# Editing a minibinder against SarZ

The starting binder, a helical protein of 93 residues, covered a stretch of helices and loops on the HTH-type transcriptional regulator SarZ from Methanosarcina siciliae. This surface mixed small hydrophobic patches with threonines and positively charged side chains. None of these binders was made or tested, so every structure and outcome is a computed prediction.

Target sequence: MPDIVEDEILRRVWKLGNALVKYRNESLKDQDLTSVQAEVISFILKNEDKAEINLLDVQKHLALTHPTVIGIAKRLEEKSFIKREQSKTDARYTSLKLTKKGLEFRNVLSKKAAENEEILLQGMKDDERKEFNRLLGIALKNMTEKRE

Starting binder: SSFASIDELVEEMKDFVRDEFSDFLDEEDIDDLEDLLEELQESNSPDGIFSLQILVQDIGADSPSSSSSSVSSLFNQLEEMIERLNDEFDESS

Computed backbone of the complex, before any changes:
Amino acid sequence: MPDIVEDEILRRVWKLGNALVKYRNESLKDQDLTSVQAEVISFILKNEDKAEINLLDVQKHLALTHPTVIGIAKRLEEKSFIKREQSKTDARYTSLKLTKKGLEFRNVLSKKAAENEEILLQGMKDDERKEFNRLLGIALKNMTEKRE
Amino acid sequence: SSFASIDELVEEMKDFVRDEFSDFLDEEDIDDLEDLLEELQESNSPDGIFSLQILVQDIGADSPSSSSSSVSSLFNQLEEMIERLNDEFDESS
């Protein structure tokens, strides 16, 4: 019995998560975006039919703290992907709007996402991909639901 | 061994950020990193570690100097310090 035994599955999940972020950052370099910045743009795009998207909405969606989301939004605004405005419904909140540059990124994000998913799944047969997705869904539910 | 190690590591990380990154990062980025580190220290809780890791990765990938091997090494060192901090929280529980 080894003195230190790490659960190989948990360690692989952590390493895969880190590798995916780093891989996505590299794949987005020519688009002047990071992985988490692309997640913010994608969230706003998916909710563009809503009256307002606030910094708080992004915090909840990404499960990130306020300083982190402020930093990400600042860099997106500096690069002209978004504008920050005072919320029309509650002056305590900051509203986020995509610029024309941000809106035009929609097709690039879809294409990059499809490419990255294929790289992740390379070497898996179709039935293995379906089973992998199902098993990931079970694991994700277990780790995101608190008292089940 | 671990509580004094958390406080010492947080202070070491704050010093590292100020000493090594001031030429690459603006004051707002440094302030954001320090705020997260202070929140971890004040809460005595690992809850903010994921947010800290995400911010460091975002800044590192977005930096104009990020293609330099020396700058990349500094971000790798900071990520290693985050892993040490997470380990110290685990050992203290």

Each round edited the baseline, meaning the best design up to that point. Edits always refer to binder residues, and target residues are identified as such.

## Round 1: L36Y/D58N/I59L/A61P

L36, in binder helix 2, rested on target P67. In helix 3, D58 hydrogen-bonded to target T34 and Q37 and formed a salt bridge with target R75. I59 also lay against that arginine, while A61 grazed target N25 and T34.

The variant scored far below the baseline and was dropped. It could not be placed reliably on the target. Losing the aspartate's charge and putting a proline into a helix were both plausible causes.

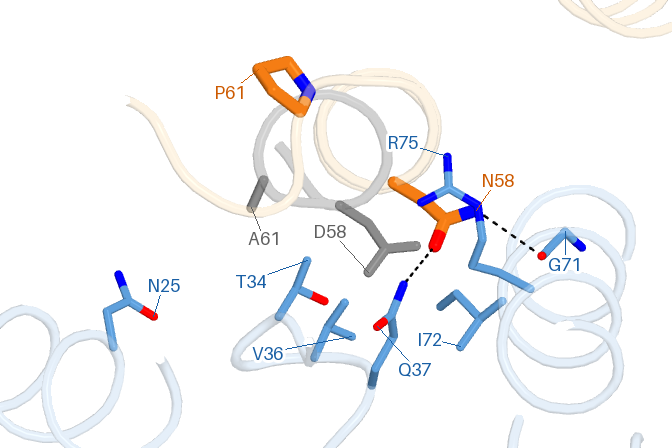
D58N and A61P near target N25, T34, Q37 and R75, with old side chains gray, new ones orange and target residues blue. The close-ups each come from a single predicted structure, whose polar contacts are dashed; a bond that most other predictions lack is treated as absent in the text.

## Round 2: I54V/S66R/E83D/N86F

I54, in helix 3, sat against target V36, L64 and T68. Loop residue S66 and helix 4 residues E83 and N86 had no lasting contact with SarZ.

These edits were predicted to improve binding and became the baseline. V54 kept the same partners, and R66 found none. D83 hydrogen-bonded to target W14 and N18, while F86 settled against target L10 and W14. Binder I49 and Q53 also reached that tryptophan, and Q57 met target V21. Covering this additional, partly hydrophobic patch probably drove the gain.

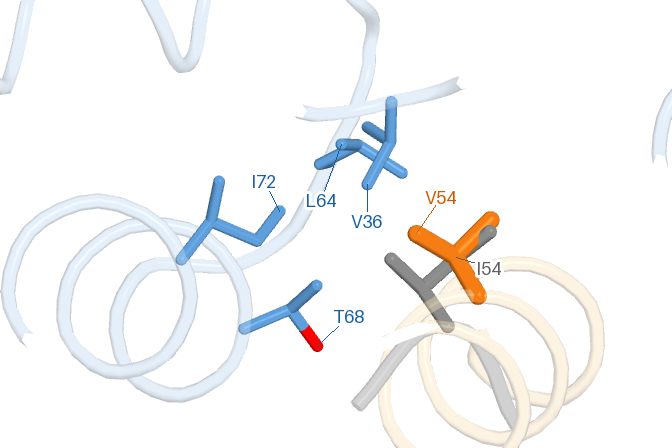
I54V beside target V36, L64, T68 and I72.

## Round 3: Q53P

Q53, in helix 3, lay against target W14 and hydrogen-bonded to target N18.

The edit was predicted to destabilize the complex, so glutamine stayed. Proline still touched both residues but made no hydrogen bond. That loss, along with proline's tendency to distort helices, likely explained the result.

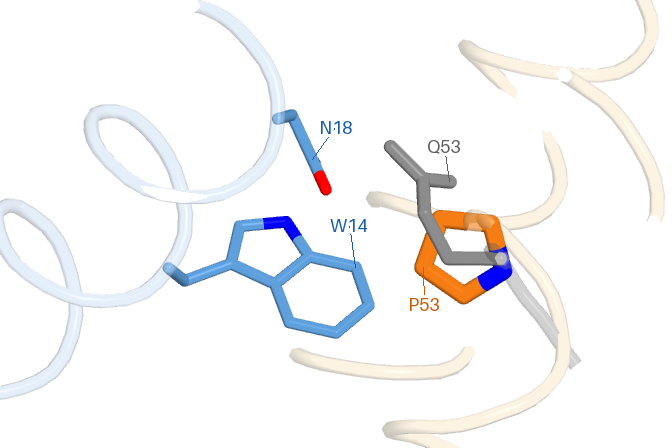
Q53P next to target W14 and N18.

## Round 4: E91N

E91, near the end of helix 4, had no regular partner on the target.

The variant scored level with the baseline and was not kept. N91 made no lasting contact either, suggesting that the interface was indifferent to this charge.

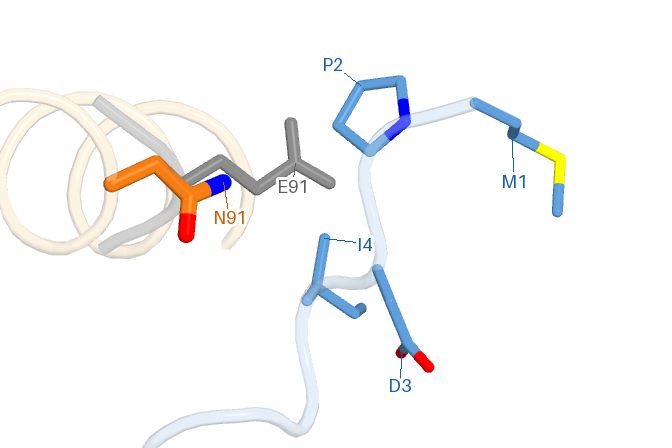
E91N with target M1, P2, D3 and I4.

## Round 5: F3E/D58A/I59L/D90I

Loop residue F3 lay outside the interface. D58 bonded to target T34, Q37 and R75, I59 now only brushed that arginine, and D90 in helix 4 grazed target L10.

Predicted binding was impaired, and the baseline stood. E3 remained uninvolved, L59 stayed marginal, and I90 gained contact with target D7 and L10. A58, however, only skimmed target T34 and V36. The loss of its hydrogen bonds and salt bridge probably outweighed any gain, although binder Q53 also lost its bond to target N18.

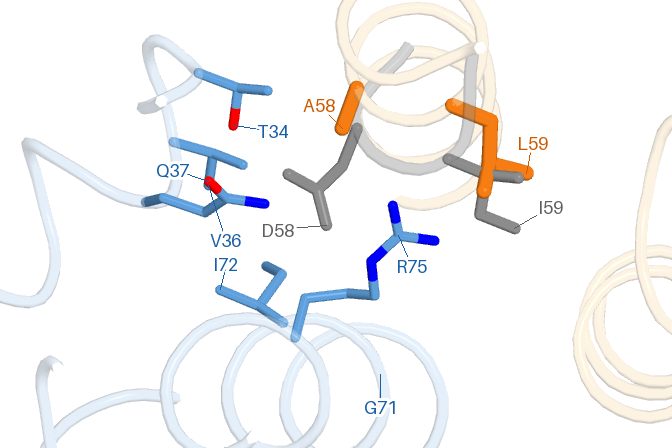
D58A and I59L near target T34, V36, Q37 and R75.

## Round 6: L52N/L55V

Both helix 3 leucines met target T68, L55 firmly and L52 lightly.

The pair was predicted to destabilize the complex greatly and was discarded. No dependable binding arrangement emerged. Asparagine and valine both offer less hydrophobic surface than leucine and favor helices less, which may have undermined this segment.

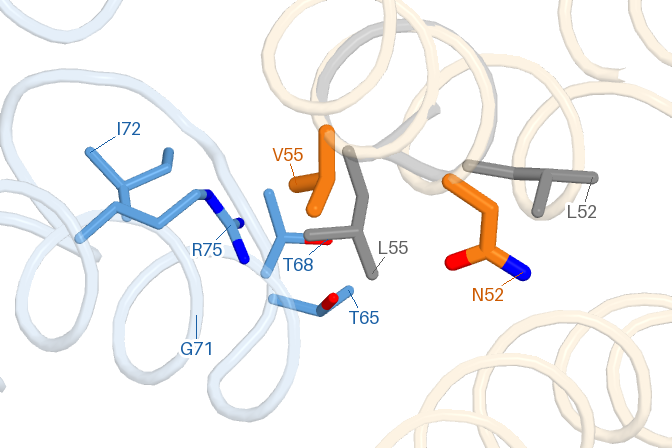
L52N and L55V, laid onto the baseline's pose, near target T65, T68 and I72.

## Round 7: S51D/Q57L

In helix 3, S51 hydrogen-bonded to the backbone of target T65 and, through its own backbone, to target T68. Q57 leaned on target V21.

This variant scored above the baseline and replaced it. D51 kept the bond to the target backbone, bonded to both threonine side chains and touched target L64. L57 covered target V21 and K22. A carboxylate suits a cluster of hydrogen-bond donors, and leucine suits valine and the carbon stem of lysine, so either edit could have helped.

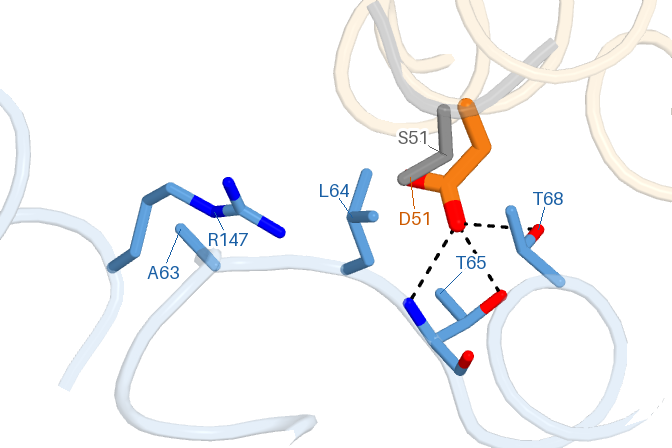
S51D beside target L64, T65 and T68.

## Round 8: D7Q/E28D/L36F/F50H

Binder D7, in helix 1, lay outside the interface. In helix 2, E28 formed a salt bridge with target K74, and L36 brushed target T65 and T68. F50, in helix 3, rested on target L64.

Predicted binding was essentially unchanged, and the edits were not retained. Q7 stayed clear of the target, D28 preserved the salt bridge, F36 remained peripheral and H50 still met the leucine. Each replacement apparently did much the same job as its predecessor.

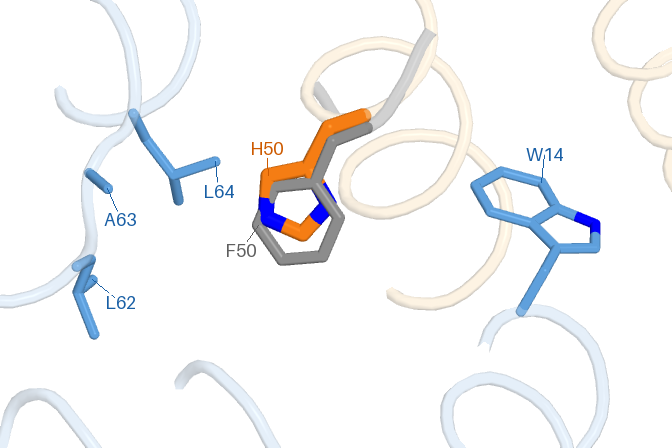
F50H near target W14, L62, A63 and L64.

## Round 9: I49L/E79A/D83E/D87T

I49, in helix 3, lay against target W14, to which D83 hydrogen-bonded. Its fellow helix 4 acids, E79 and D87, formed salt bridges with target K22 and R11 respectively.

The design scored far below the baseline and was rejected. L49, A79 and T87 all lost their partners, and E83 only grazed the tryptophan. Keeping an acid at 83 did not preserve the hydrogen bond, and the combined losses probably loosened the hold on this target helix.

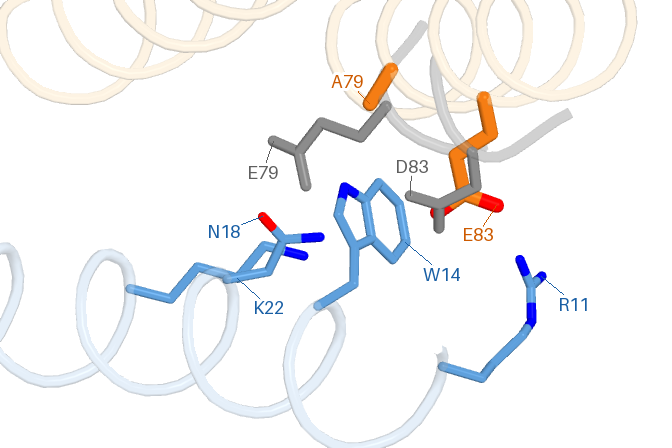
D83E and E79A near target W14, N18 and K22.

## Round 10: D32N/E79L

Binder D32, in helix 2, made glancing contact with target K74, while binder E79 paired with target K22.

The edits were predicted to impair binding severely, leaving the baseline in place. The binder's position became uncertain. Each edit removed a negative charge near a lysine, suggesting that charge matching mattered, though their effects could not be separated.

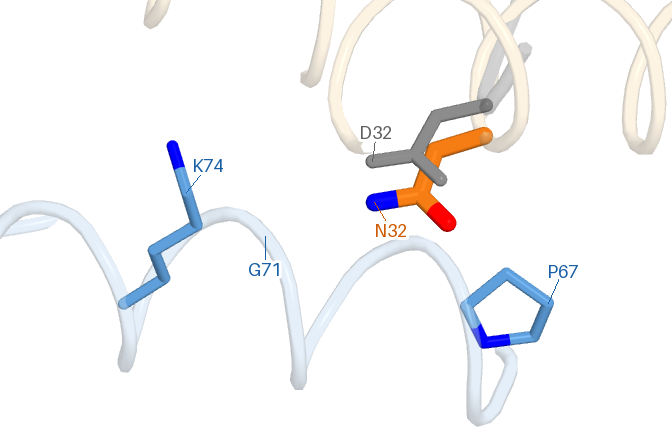
D32N near target P67, G71 and K74.

## Round 11: F50L/D51V/A61N/N76Q

F50 rested on target L64, D51 bonded to target T65 and T68, and A61 fitted against target N25 and T34. N76, in helix 4, brushed target K22.

A large destabilization of the complex was predicted, and nothing was carried forward. The model offered no trustworthy placement. Valine could not have reproduced the aspartate's side-chain hydrogen bonds, and asparagine may have crowded the space that alanine had filled.

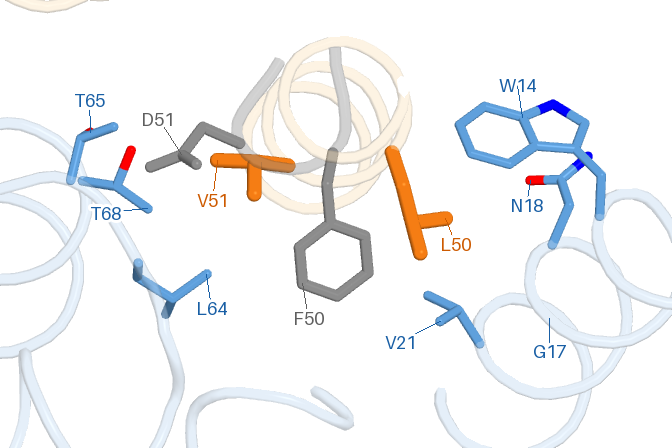
D51V and F50L near target W14, L64, T65 and T68.

## Round 12: L36F/D58Q

L36 skimmed target T65 and T68. D58 held its hydrogen bonds to target T34 and Q37 and its salt bridge to target R75.

The pair scored far below the baseline and was set aside, with no reliable bound structure. Because L36F had been tolerated within round 8, suspicion fell on D58Q. Glutamine can hydrogen-bond, but it is longer than aspartate and uncharged.

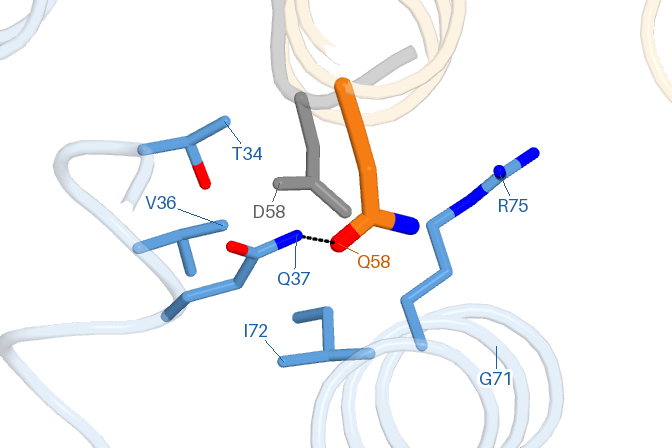
D58Q among target T34, V36, Q37 and R75.

## Round 13: E28F/D58K/F86Y/D87V

Binder E28, D58 and D87 formed salt bridges with target K74, R75 and R11 respectively. F86 covered target L10 and W14.

Binding was predicted to be greatly impaired, so the baseline held. The variant did not dock convincingly. Removing these acids and placing a lysine near an arginine probably spoiled the charge match, and any effect of the tyrosine was obscured.

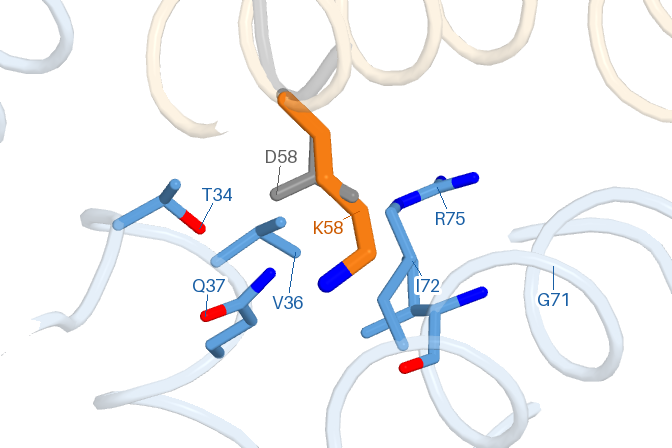
D58K, laid onto the baseline's pose, near target T34, Q37 and R75.

## Round 14: D83P/D87N

On helix 4, D83 hydrogen-bonded to target W14, and D87 paired with target R11.

The variant scored below the baseline and was dropped. P83 touched the tryptophan without bonding to it, and N87 lost the arginine. Those missing polar interactions were the likely cost, perhaps compounded by proline straining the helix.

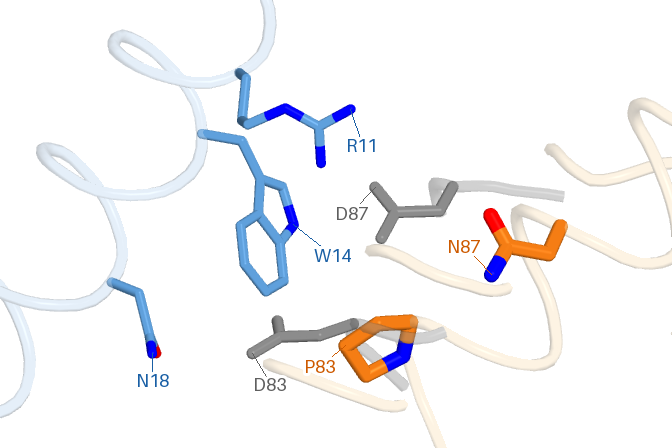
D83P and D87N near target R11, W14 and N18.

## Round 15: D47Q

D47, early in helix 3, had no persistent contact with SarZ.

This edit alone was predicted to stabilize the complex, and it joined the baseline. Q47 hydrogen-bonded to the backbone of target A63 and to target R147. Glutamine reaches farther than aspartate and can donate as well as accept hydrogen bonds, which probably let it engage both.

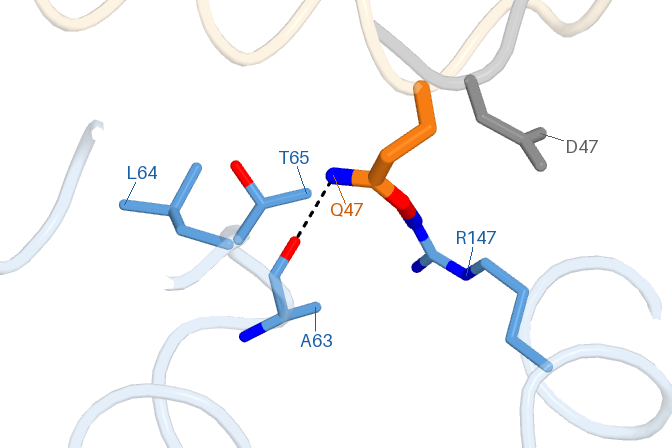
D47Q near target A63, L64, T65 and R147.

## Round 16: Q53N/S67D

Q53 touched target W14 and hydrogen-bonded to target N18. Binder S67, in the loop after helix 3, had no regular partner.

Predicted binding improved, and both edits were adopted. N53 kept the tryptophan contact and the hydrogen bond, although binder I49 lost touch with target W14. D67 formed a salt bridge with target K29. This new charge pair was the likelier source of the gain, but neither edit was tried alone.

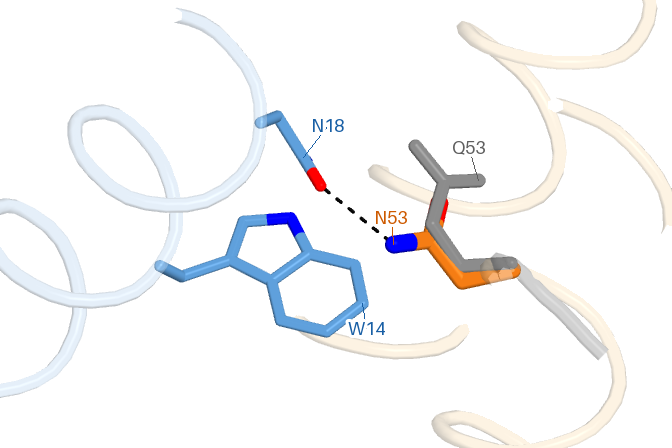
Q53N next to target W14 and N18.

## Round 17: L36H/P46M/F50H/D90I

L36 brushed target T68, and P46 in helix 3 had no lasting contact. F50 now lay against target W14, while D90 grazed target L10.

The set scored above the baseline and was kept. H36 hydrogen-bonded to target T68, M46 lay against target W14, H50 met target L64 and I90 rested on target L10. Binder F86 also reached target R11. Fuller hydrophobic coverage and the new hydrogen bond plausibly helped. F50H and D90I had appeared earlier in sets that brought no gain, a reminder that a group's outcome does not settle the value of each member.

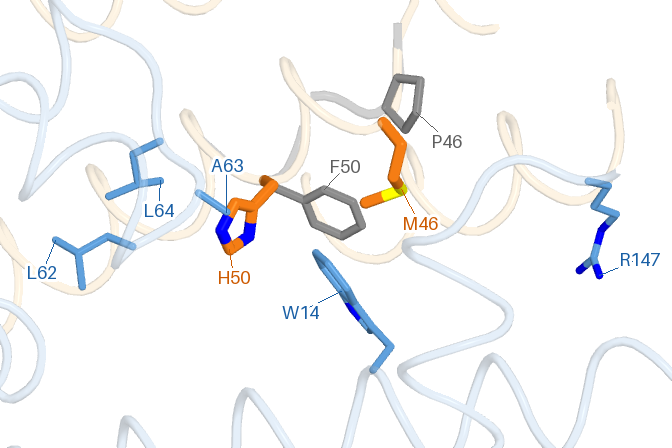
F50H and P46M near target W14, A63 and L64.

## What the predictions favor

The best design overall came from round 17 and carried the edits of rounds 2, 7, 15, 16 and 17. It scored far above the starting binder, and its interface was modelled with confidence.

Final binder: SSFASIDELVEEMKDFVRDEFSDFLDEEDIDDLEDHLEELQESNSMQGIHDLNVLVLDIGADSPSRDSSSVSSLFNQLEEMIDRLFDEFIESS

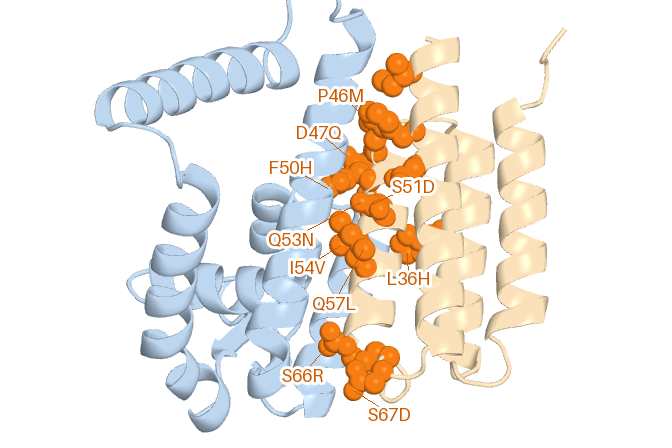
The whole final complex, with the target pale blue, the binder pale orange and side chains that differ from the start as orange spheres.

Binder helices 3 and 4 carried most of the interface. The predictions favored aspartate at binder position 58, facing target T34, Q37 and R75, and at 51, facing target T65 and T68. Every variant that replaced either aspartate scored lower, though always alongside other edits. The clearest individual gain came from glutamine at 47, which reached the backbone of target A63.

Hydrophobic side chains suited binder positions 46, 82, 86 and 90 over target L10 and W14, position 54 over target V36 and L64, and position 57 over target V21. Hydrogen-bonding residues suited 53, opposite target N18, and 83, opposite target W14. Acids at binder positions 28, 62, 67, 79 and 87 matched target K74, K79, K29, K22 and R11 respectively.

The predictions argued against stripping acids from these salt bridges, placing a positive charge near target R75, replacing the leucines at binder positions 52 and 55 together, or introducing proline within the contacting helices.